Student: The target is the DUF7736 domain-containing protein from Alphaproteobacteria, and the binder is an antibody Fv.
Target sequence: MDRLTTEQAAIIGAFTGIACGPFSDIHKLAEQRLGRPIWTHEFAIEGVIVQLREAVREDFLAICATPAPEGDGA
Starting Fv, heavy chain (HC) and light chain (LC), each numbered sequentially: VH: EVKLEESGGGLVQPGGSMKLSCVASGFTSGSYLMNWVRQSPEKGLEWVAEILRFFQVLVTYYAESVKGRFTISSDKSKRSVYLQMNNLRAEDTGIYFCSLVVNLDFYWGQGTLVTVSS VL: QAVVTQESALTTSPGETVTLTCRSSTGAVREGNGANWVQEKPDHLFTGLIGGTSNRLPGVPARFSGSLIGDKAALTITGAQTDDEAIYFCALRYEDYWVFGGGTKLTVL

In silico complex, binder last:
């Protein structure tokens, strides 16, 4: 089974909270997407968690399985 | 109503080991910080260690004075944290408080006394 | 590393307004330092008052307020009461650690 990329793991961690990689990658992603320094304790603030989830939502939704080759769905 | 209960303190000889426990209840957030803070007459309040739980993701931080000797951890229940203290020194003597930070709220336990003495 | 400095002692009277300050050795205290204020009463009873610079914790009386004043974090008690006599600590967050100040002993006479 293929491993997630570092970026994919960080996106999954930020959006869902599932542990797929180190916190430091989630932290870096959060700073990039919120456009400011984010300190560790801010990850325990509900408003910041909501902002982070919204900031990475499109990235998370873009993590998809490769579609199967076109075929009859019947 | 958040409640914190520390336990595990006592008397220990230099070079010895001890494990402190903290049980937290009365909150539902999946993201929070747990800290150990100690108080002594010589140094006042000194932050010791921290674990951030960001849902399933954990990260730990330590004061320089305890790195390599102390380990903060939590169990699968996500409601208990521990401080394993090894190679204890006289200067580790103090009252150890568990603290919880969730959504800007900083809660404190009542403390457990650790005495490192011959 | 960083040092956090508080007044060692302050004296006030019932009904007066008193302000305690919290200074960082690294420069101006900012919102990112998440200033926390905690009250210590005998025997070693700690009660959180203010988090995130100005956020009053549940159950904390409205006479306690937190702010940034100049380069410092501040705890203001508006209309001090005799049972506010206590030691008050501030804590400042740096990237991955906390530093506590030495505490201010507040006397209310």
């Amino acid at each position: 089974m293929d491993r997630l990329t570092t970026e994919q793991a960080a996106i999954i961690g930020a959006f869902t909270g599932i542990a797929c990689g180190p916190f430091s990658d989630i932290h870096k992603l959060a700073e990039q997407r919120l456009g400011r320094p984010i300190w560790t304790h801010e990850f325990a603030i509900e408003g910041v968690i909501v902002q982070l989830r919204e900031a990475v939502r499109e990235d998370f939704l873009a993590i998809c399985a490769t579609p199967a080759p076109e075929g009859d769905g019947a | 109503e958040v409640k914190l209960e520390e336990s595990g303190g006592g008397l220990v000889q230099p070079g010895g080991s001890m494990k402190l426990s903290c049980v937290a209840s009365g909150f539902t957030s999946g993201s929070y910080l747990m800290n150990w803070v100690r108080q002594s007459p010589e140094k006042g309040l000194e932050w010791v260690a921290e674990i951030l739980r960001f849902f399933q993701v954990l990260v730990t931080y330590y004061a320089e004075s305890v790195k390599g000797r102390f380990t903060i951890s939590s169990d699968k229940s996500k409601r208990s944290v521990y401080l394993q203290m090894n190679n204890l020194r006289a200067e580790d003597t103090g009252i150890y408080f568990c603290s919880l930070v969730v959504n800007l709220d900083f809660y404190w336990g009542q403390g457990t006394l650790v005495t490192v003495s011959s | 590393q960083a040092v956090v400095t508080q007044e060692s002692a302050l004296t006030t009277s019932p009904g007066e307004t008193v302000t305690l300050t919290c200074r960082s050795s690294t420069g101006a205290v900012r919102e990112g330092n998440g200033a926390n204020w905690v009250q210590e009463k005998p025997d070693h009873l700690f009660t959180g008052l203010i988090g995130g610079t100005s956020n009053r914790l549940p159950g904390v009386p409205a006479r306690f307020s937190g702010s940034l004043i100049g380069d410092k974090a501040a705890l203001t008690i508006t209309g001090a009461q005799t049972d506010d006599e206590a030691i008050y600590f501030c804590a400042l967050r740096y990237e991955d650690y906390w530093v506590f100040g030495g505490g201010t002993k507040l006397t209310v006479l």
Every structure and outcome here is computed, not measured: a model scores the predicted interfaces, and the binding changes are read from those scores.

Student: The first round makes HC S29N/V57I/N103D. What do the old residues touch, and what happens?

Tutor: HC S29 in CDR-H1 has no steady contact. HC V57 in CDR-H2 packs against the target's A19, F23 and I26. HC N103 in CDR-H3 pairs backbone to backbone with A44, and its side chain hydrogen-bonds to the backbone of E46. With all three edits the modelled interface improves, so this version becomes the parent. N29 now hydrogen-bonds to E46, I57 lies against G17, I18, A19 and F23, and D103 keeps both bonds while also packing on E46. Isoleucine's extra bulk probably helps in that greasy patch, but the edits arrive together, so none can take the credit alone.

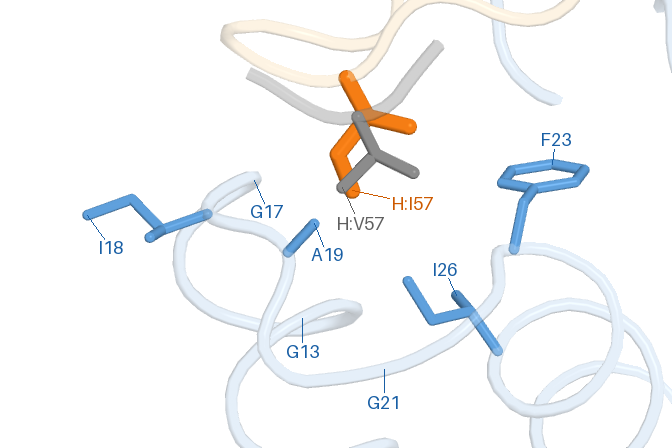
HC V57I beside the target's G17, I18, A19, F23 and I26, with the old side chain gray, the new one orange and the target's residues blue. Only one of the repeated predictions is pictured each time, with dashes for its possible hydrogen bonds; the description keeps to bonds found in a majority of the models.

Student: Next comes HC S31G/V101A/D103E on that parent. What is at stake?

Tutor: HC S31 in CDR-H1 hydrogen-bonds to the backbone of the target's F43. HC V101 only grazes A44, and D103 holds A44 and E46 as just described. The edited design ranks lower, and the parent stays. G31 has no side chain to make the bond to F43, and A101 loses even its light touch. E103 still reaches the backbone of E46 and packs on I45, but the backbone pairing with A44 is gone. A likely reason is the loss of polar contacts, though the round can't say which edit costs most.

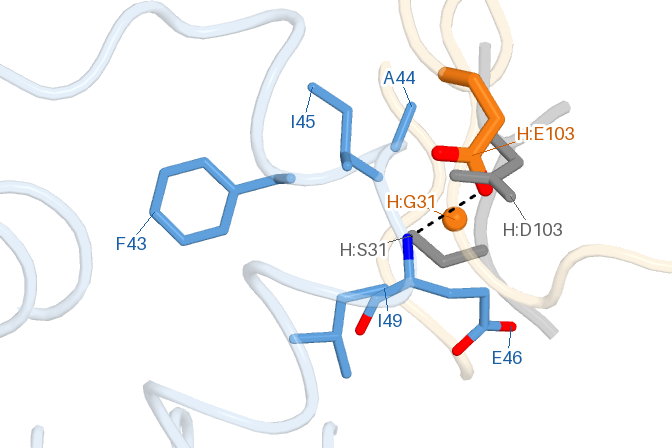
HC S31G and D103E near the target's F43, A44, I45 and E46.

Student: Now two CDR-H2 edits, HC L52A/I57L. What do those side chains do in the parent?

Tutor: L52 packs on the target's F23 and F43, while I57 covers G17, I18, A19 and F23. The pair is predicted to destabilize the complex by a large margin, so neither edit is kept. The model can't place the edited residues with confidence, which leaves no new contacts to read. Alanine offers much less greasy surface than leucine, which may be part of the trouble. Leucine is as large as isoleucine but differently shaped, and its share of the loss is unknown.

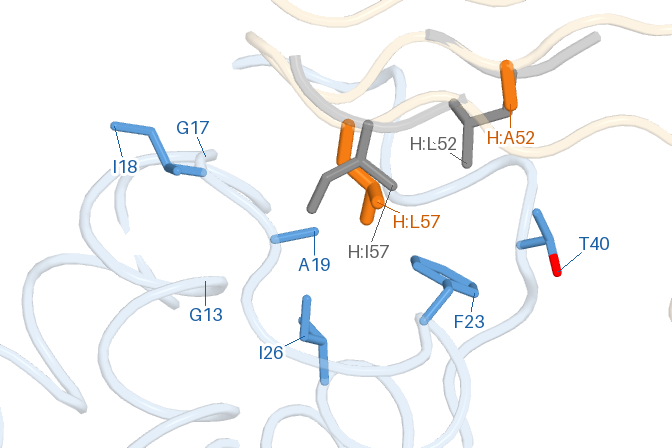
HC L52A and I57L near the target's G17, I18, A19, F23 and T40.

Student: The next round spans both chains, with HC L33A and LC R93L. What are they replacing?

Tutor: HC L33 in CDR-H1 packs on the target's H41 and A44. LC R93 in CDR-L3 packs on W39 and H41 and hydrogen-bonds to T40. Together the edits are predicted to bind more weakly, and the parent is unchanged. A33 merely grazes A44. L93 still packs on W39 and H41, but a leucine side chain can't hydrogen-bond, so the link to T40 disappears. HC L52 and Y61 pick up contacts with T40, evidently without making up the difference.

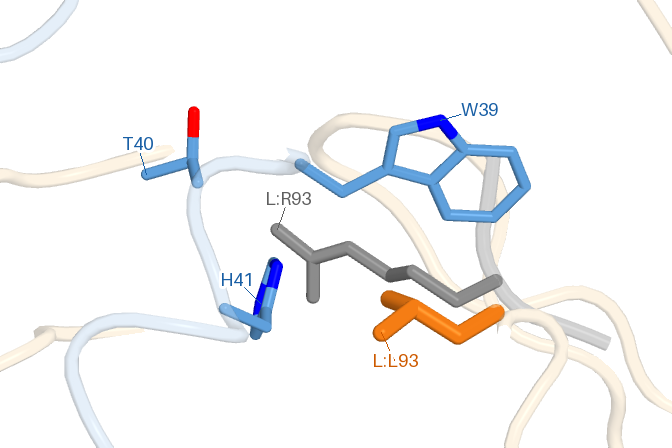
LC R93L facing the target's W39, T40 and H41.

Student: What if LC R93 becomes tryptophan instead, as a single edit, R93W?

Tutor: The same arginine contacts are at stake: W39, H41 and the bond to T40. This time the modelled interaction is essentially level with the parent's, and the edit isn't adopted. W93 packs on H41 alone. Perhaps the large aromatic surface offsets the lost contacts, but the model shows no net gain.

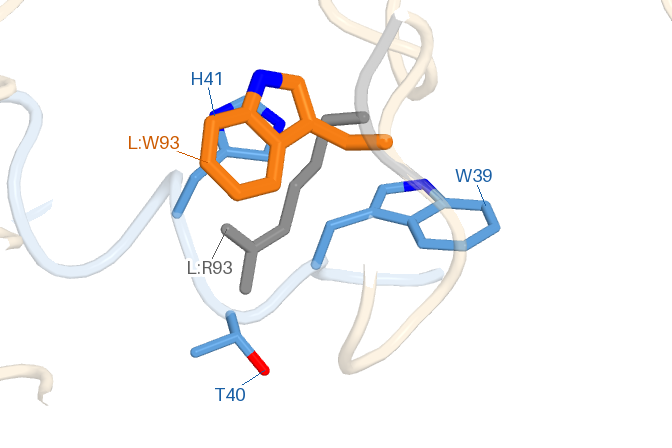
LC R93W facing the target's W39, T40 and H41.

Student: Then HC S31Y/F55H with LC N33D. Could a bigger residue at HC 31 help?

Tutor: S31 makes the bond to F43's backbone. HC F55 in CDR-H2 packs on the target's G17, I49 and R53, and LC N33 in CDR-L1 packs on W39. The modelled interface deteriorates, and the parent carries on. Y31 does find new neighbours in A44, E46 and I49, and D33 hydrogen-bonds to W39. H55, though, keeps only G17, and N29 loses its bond to E46. Histidine is smaller and more polar than phenylalanine, which may suit I49 poorly, but the three effects can't be separated.

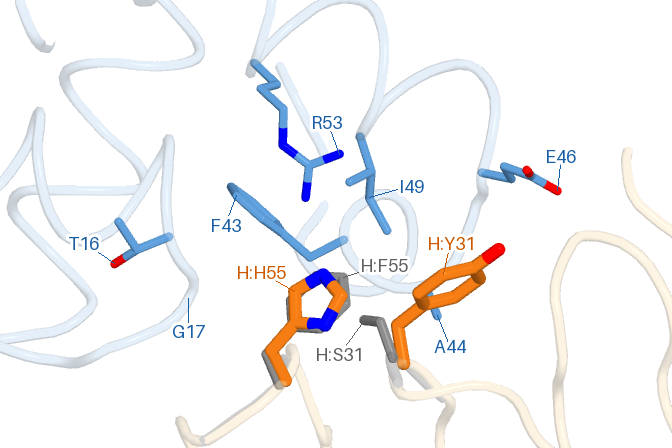
HC S31Y and F55H near the target's G17, A44, E46, I49 and R53.

Student: The following round is HC L52T/F55V with LC N33Y. What does it change?

Tutor: It alters L52 on F23 and F43, F55 on G17, I49 and R53, and LC N33 on W39. The complex is predicted to bind far more weakly, so all three edits are dropped. T52 packs on T40 instead of the two phenylalanines, V55 reaches only G17, and Y33 just skims H41. The shared theme is probably lost greasy surface in CDR-H2, since threonine and valine are both smaller than what they replace.

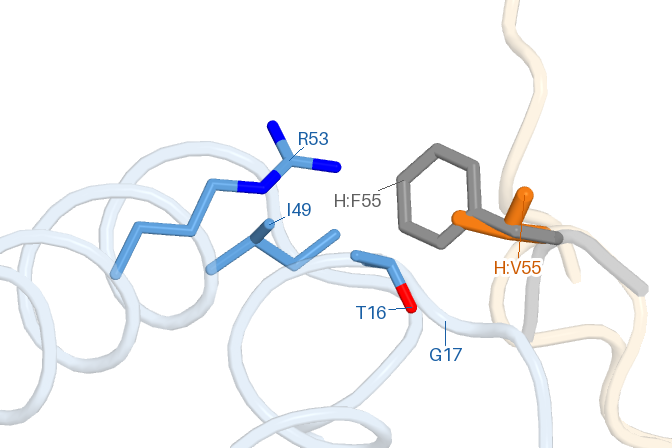
HC F55V near the target's G17, I49 and R53.

Student: And HC Q56Y alone?

Tutor: Q56, also in CDR-H2, pairs backbone to backbone with the target's G17. The swap makes no real difference to the ranking, and Q56 stays. Y56 keeps that pairing and adds packing on G17 and I18. The backbone bond doesn't depend on the side chain, which may be why the position tolerates the change. The contacts don't explain why the extra packing brings no gain.

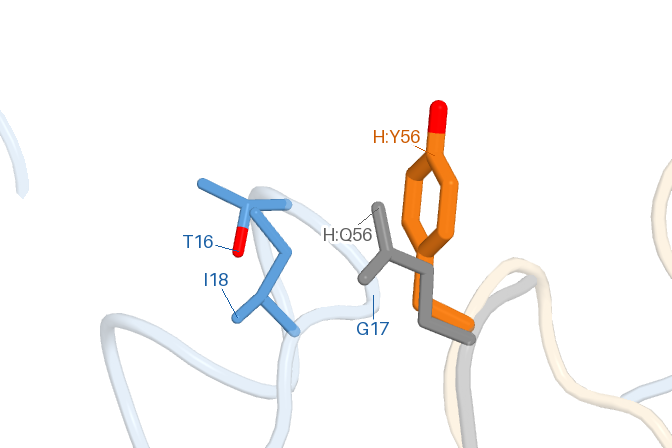
HC Q56Y near the target's G17 and I18.

Student: Back to LC 93, now with R93Y alone. Arginine's contacts are W39, H41 and the bond to T40. How does tyrosine compare?

Tutor: It ranks higher, and the parent now carries LC Y93. The new ring packs on W39, T40 and H41 together, though the hydrogen bond to T40 is gone. Nearby, the backbone of LC G32 bonds to H41 and HC L52 gains T40, while HC L33 loses A44. An aromatic ring alone isn't the answer, because tryptophan only ties with arginine. Tyrosine's broader contact is the likelier reason.

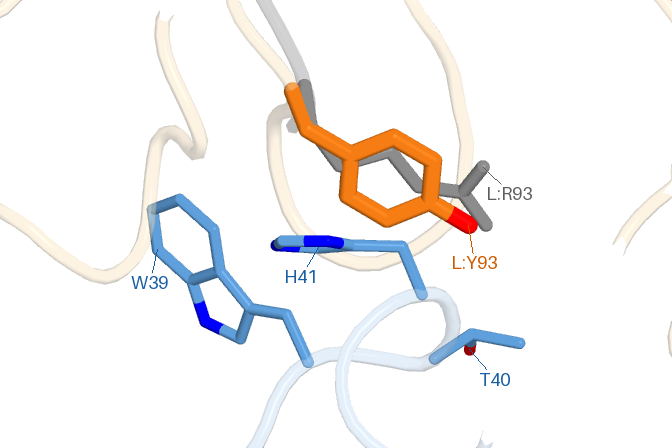
LC R93Y packed among the target's W39, T40 and H41.

Student: Next, HC L33R/L104K puts two positive charges in place of leucines. What do the leucines touch?

Tutor: In the new parent, L33 packs on the target's H41, and L104 in CDR-H3 packs on I45. The pair is predicted to destabilize the complex strongly, and it is rejected. R33 actually touches both H41 and A44, but K104 hardly meets I45, and contacts elsewhere fall away, including I57 with F23. A charged lysine is a poor match for greasy I45, which may account for some of the loss.

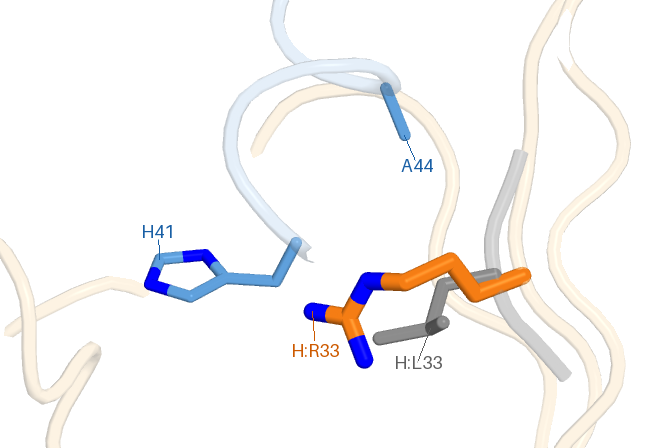
HC L33R near the target's H41 and A44.

Student: Would a flexible greasy residue do at LC 93? The edit is Y93M.

Tutor: Y93 packs on W39, T40 and H41. With methionine in its place, the modelled interaction gets weaker, and Y93 stays. M93 keeps only H41. As this is a single edit, the drop belongs to it, and losing the ring's contacts with W39 and T40 is the plausible cause.

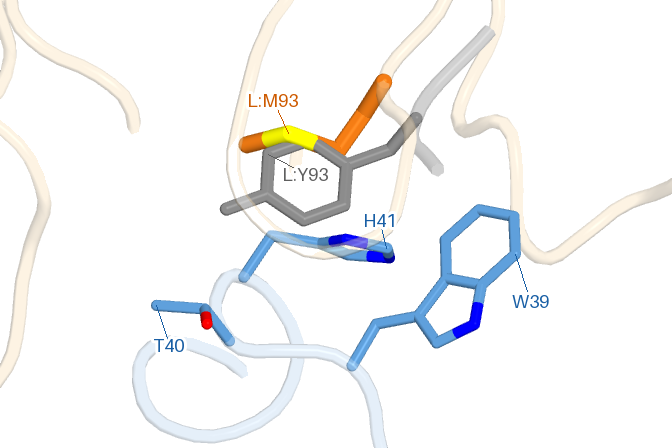
LC Y93M facing the target's W39, T40 and H41.

Student: Now HC S31I/L52F/D103Y, three larger side chains at once. What do they displace?

Tutor: They displace S31's bond to the backbone of F43, L52's packing on F23, T40 and F43, and D103's bonds to A44 and E46. The edited design ranks much lower, and the parent holds. None of the new residues can be placed confidently, so the contacts don't explain the fall. One possibility is that the added bulk doesn't fit.

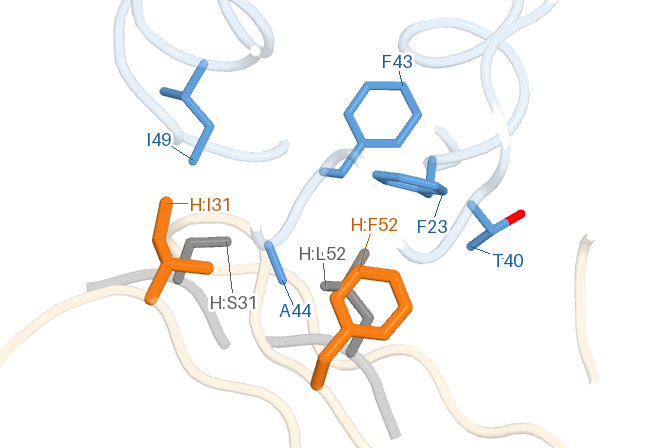
HC S31I and L52F near the target's F23, T40, F43, A44 and I49.

Student: Two light-chain edits follow, G32Q/E95R. What do the old residues contribute?

Tutor: G32 in CDR-L1 bonds to the target's H41 through its backbone, and E95 in CDR-L3 bonds to T40 through its backbone. The modelled interface improves, and both edits join the parent. Those backbone bonds survive. Q32's side chain adds hydrogen bonds to E42 and to the backbone of P37, and packs on W39, where R95 now packs too. New side-chain contacts are the probable reason, though the two edits' shares are unknown.

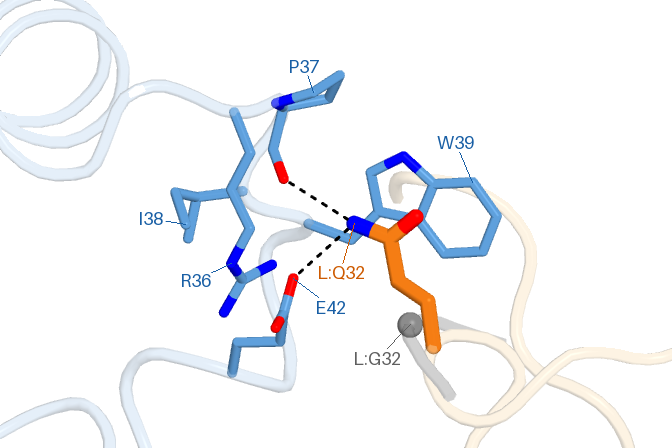
LC G32Q near the target's P37, W39 and E42.

Student: Does lysine work at LC 32? The round is HC F55L/V59M with LC Q32K.

Tutor: F55 packs on G17, I49 and R53, HC V59 in CDR-H2 packs on F23, and Q32 has the contacts just listed. The set is predicted to bind far more weakly, so the parent keeps all three residues. L55 retains only G17, M59 still packs on F23, and K32 keeps W39 but none of Q32's hydrogen bonds. Those losses at 55 and 32 likely matter, but their weights can't be separated.

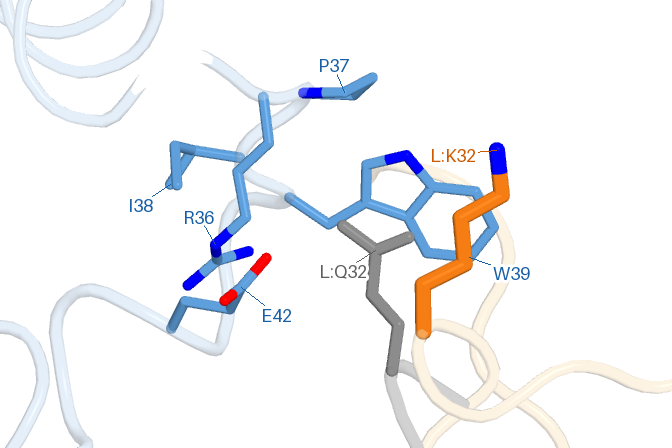
LC Q32K near the target's P37, W39 and E42.

Student: And HC L52V/I57G with LC R95S?

Tutor: L52 packs on F23, T40 and F43, I57 on G17, I18, A19 and F23, and R95 on W39, with its backbone bonded to T40. The complex is predicted to be greatly destabilized, and the parent stands. The model has no trustworthy placement for the new residues. All three are smaller than the old ones, so lost packing is a fair guess.

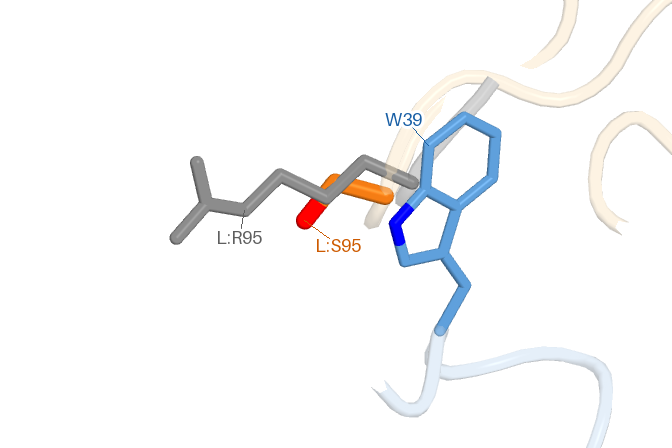
LC R95S beside the target's W39.

Student: Which design is left at the top?

Tutor: The parent with HC S29N/V57I/N103D and LC G32Q/R93Y/E95R, which is predicted to bind far more tightly than the start. Whether it binds in reality is unknown.
Final Fv: VH: EVKLEESGGGLVQPGGSMKLSCVASGFTNGSYLMNWVRQSPEKGLEWVAEILRFFQILVTYYAESVKGRFTISSDKSKRSVYLQMNNLRAEDTGIYFCSLVVDLDFYWGQGTLVTVSS VL: QAVVTQESALTTSPGETVTLTCRSSTGAVREQNGANWVQEKPDHLFTGLIGGTSNRLPGVPARFSGSLIGDKAALTITGAQTDDEAIYFCALYYRDYWVFGGGTKLTVL

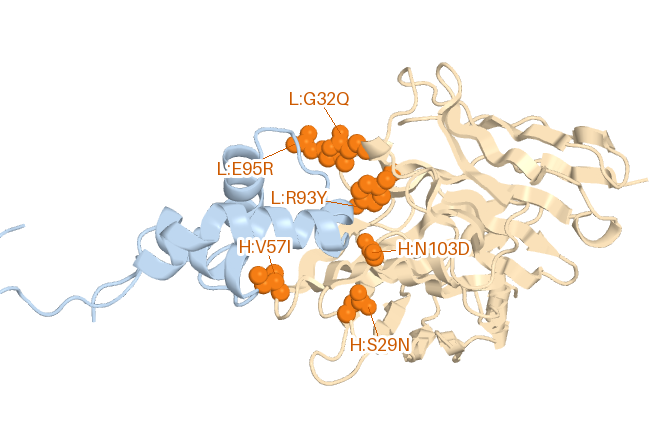
The whole final complex, target pale blue and binder pale orange, with the side chains that differ from the start as orange spheres.

Student: So what does this target want from a binder?

Tutor: The predictions favor a greasy CDR-H2. Leucine at HC 52 covers F23 and F43, and every set replacing it, with A, T, F or V, ranks far lower. Phenylalanine at HC 55 reaches G17, I49 and R53, and H, V and L all keep only G17. Isoleucine at HC 57 suits the G17 to F23 patch, while sets with L or G fall far behind. HC 56 is forgiving.

In CDR-H1 and CDR-H3, the predictions favor small, polar S31, greasy L33 and L104, and D103 by A44 and E46. Sets that change them all rank lower, but always with other edits present, so each residue's own weight stays uncertain.

On the light chain, the clearest evidence is at 93, where single edits put tyrosine above arginine, tryptophan level with arginine, and methionine below tyrosine. Glutamine at 32 and arginine at 95 look favorable around W39, though they were only gained together. Asparagine at 33 also packs there, and neither set replacing it ranks higher.

What to avoid, then, is shrinking the CDR-H2 side chains, adding bulk at HC 52, or setting a lysine against I45. The last two rest on combined edits, so treat them as cautions.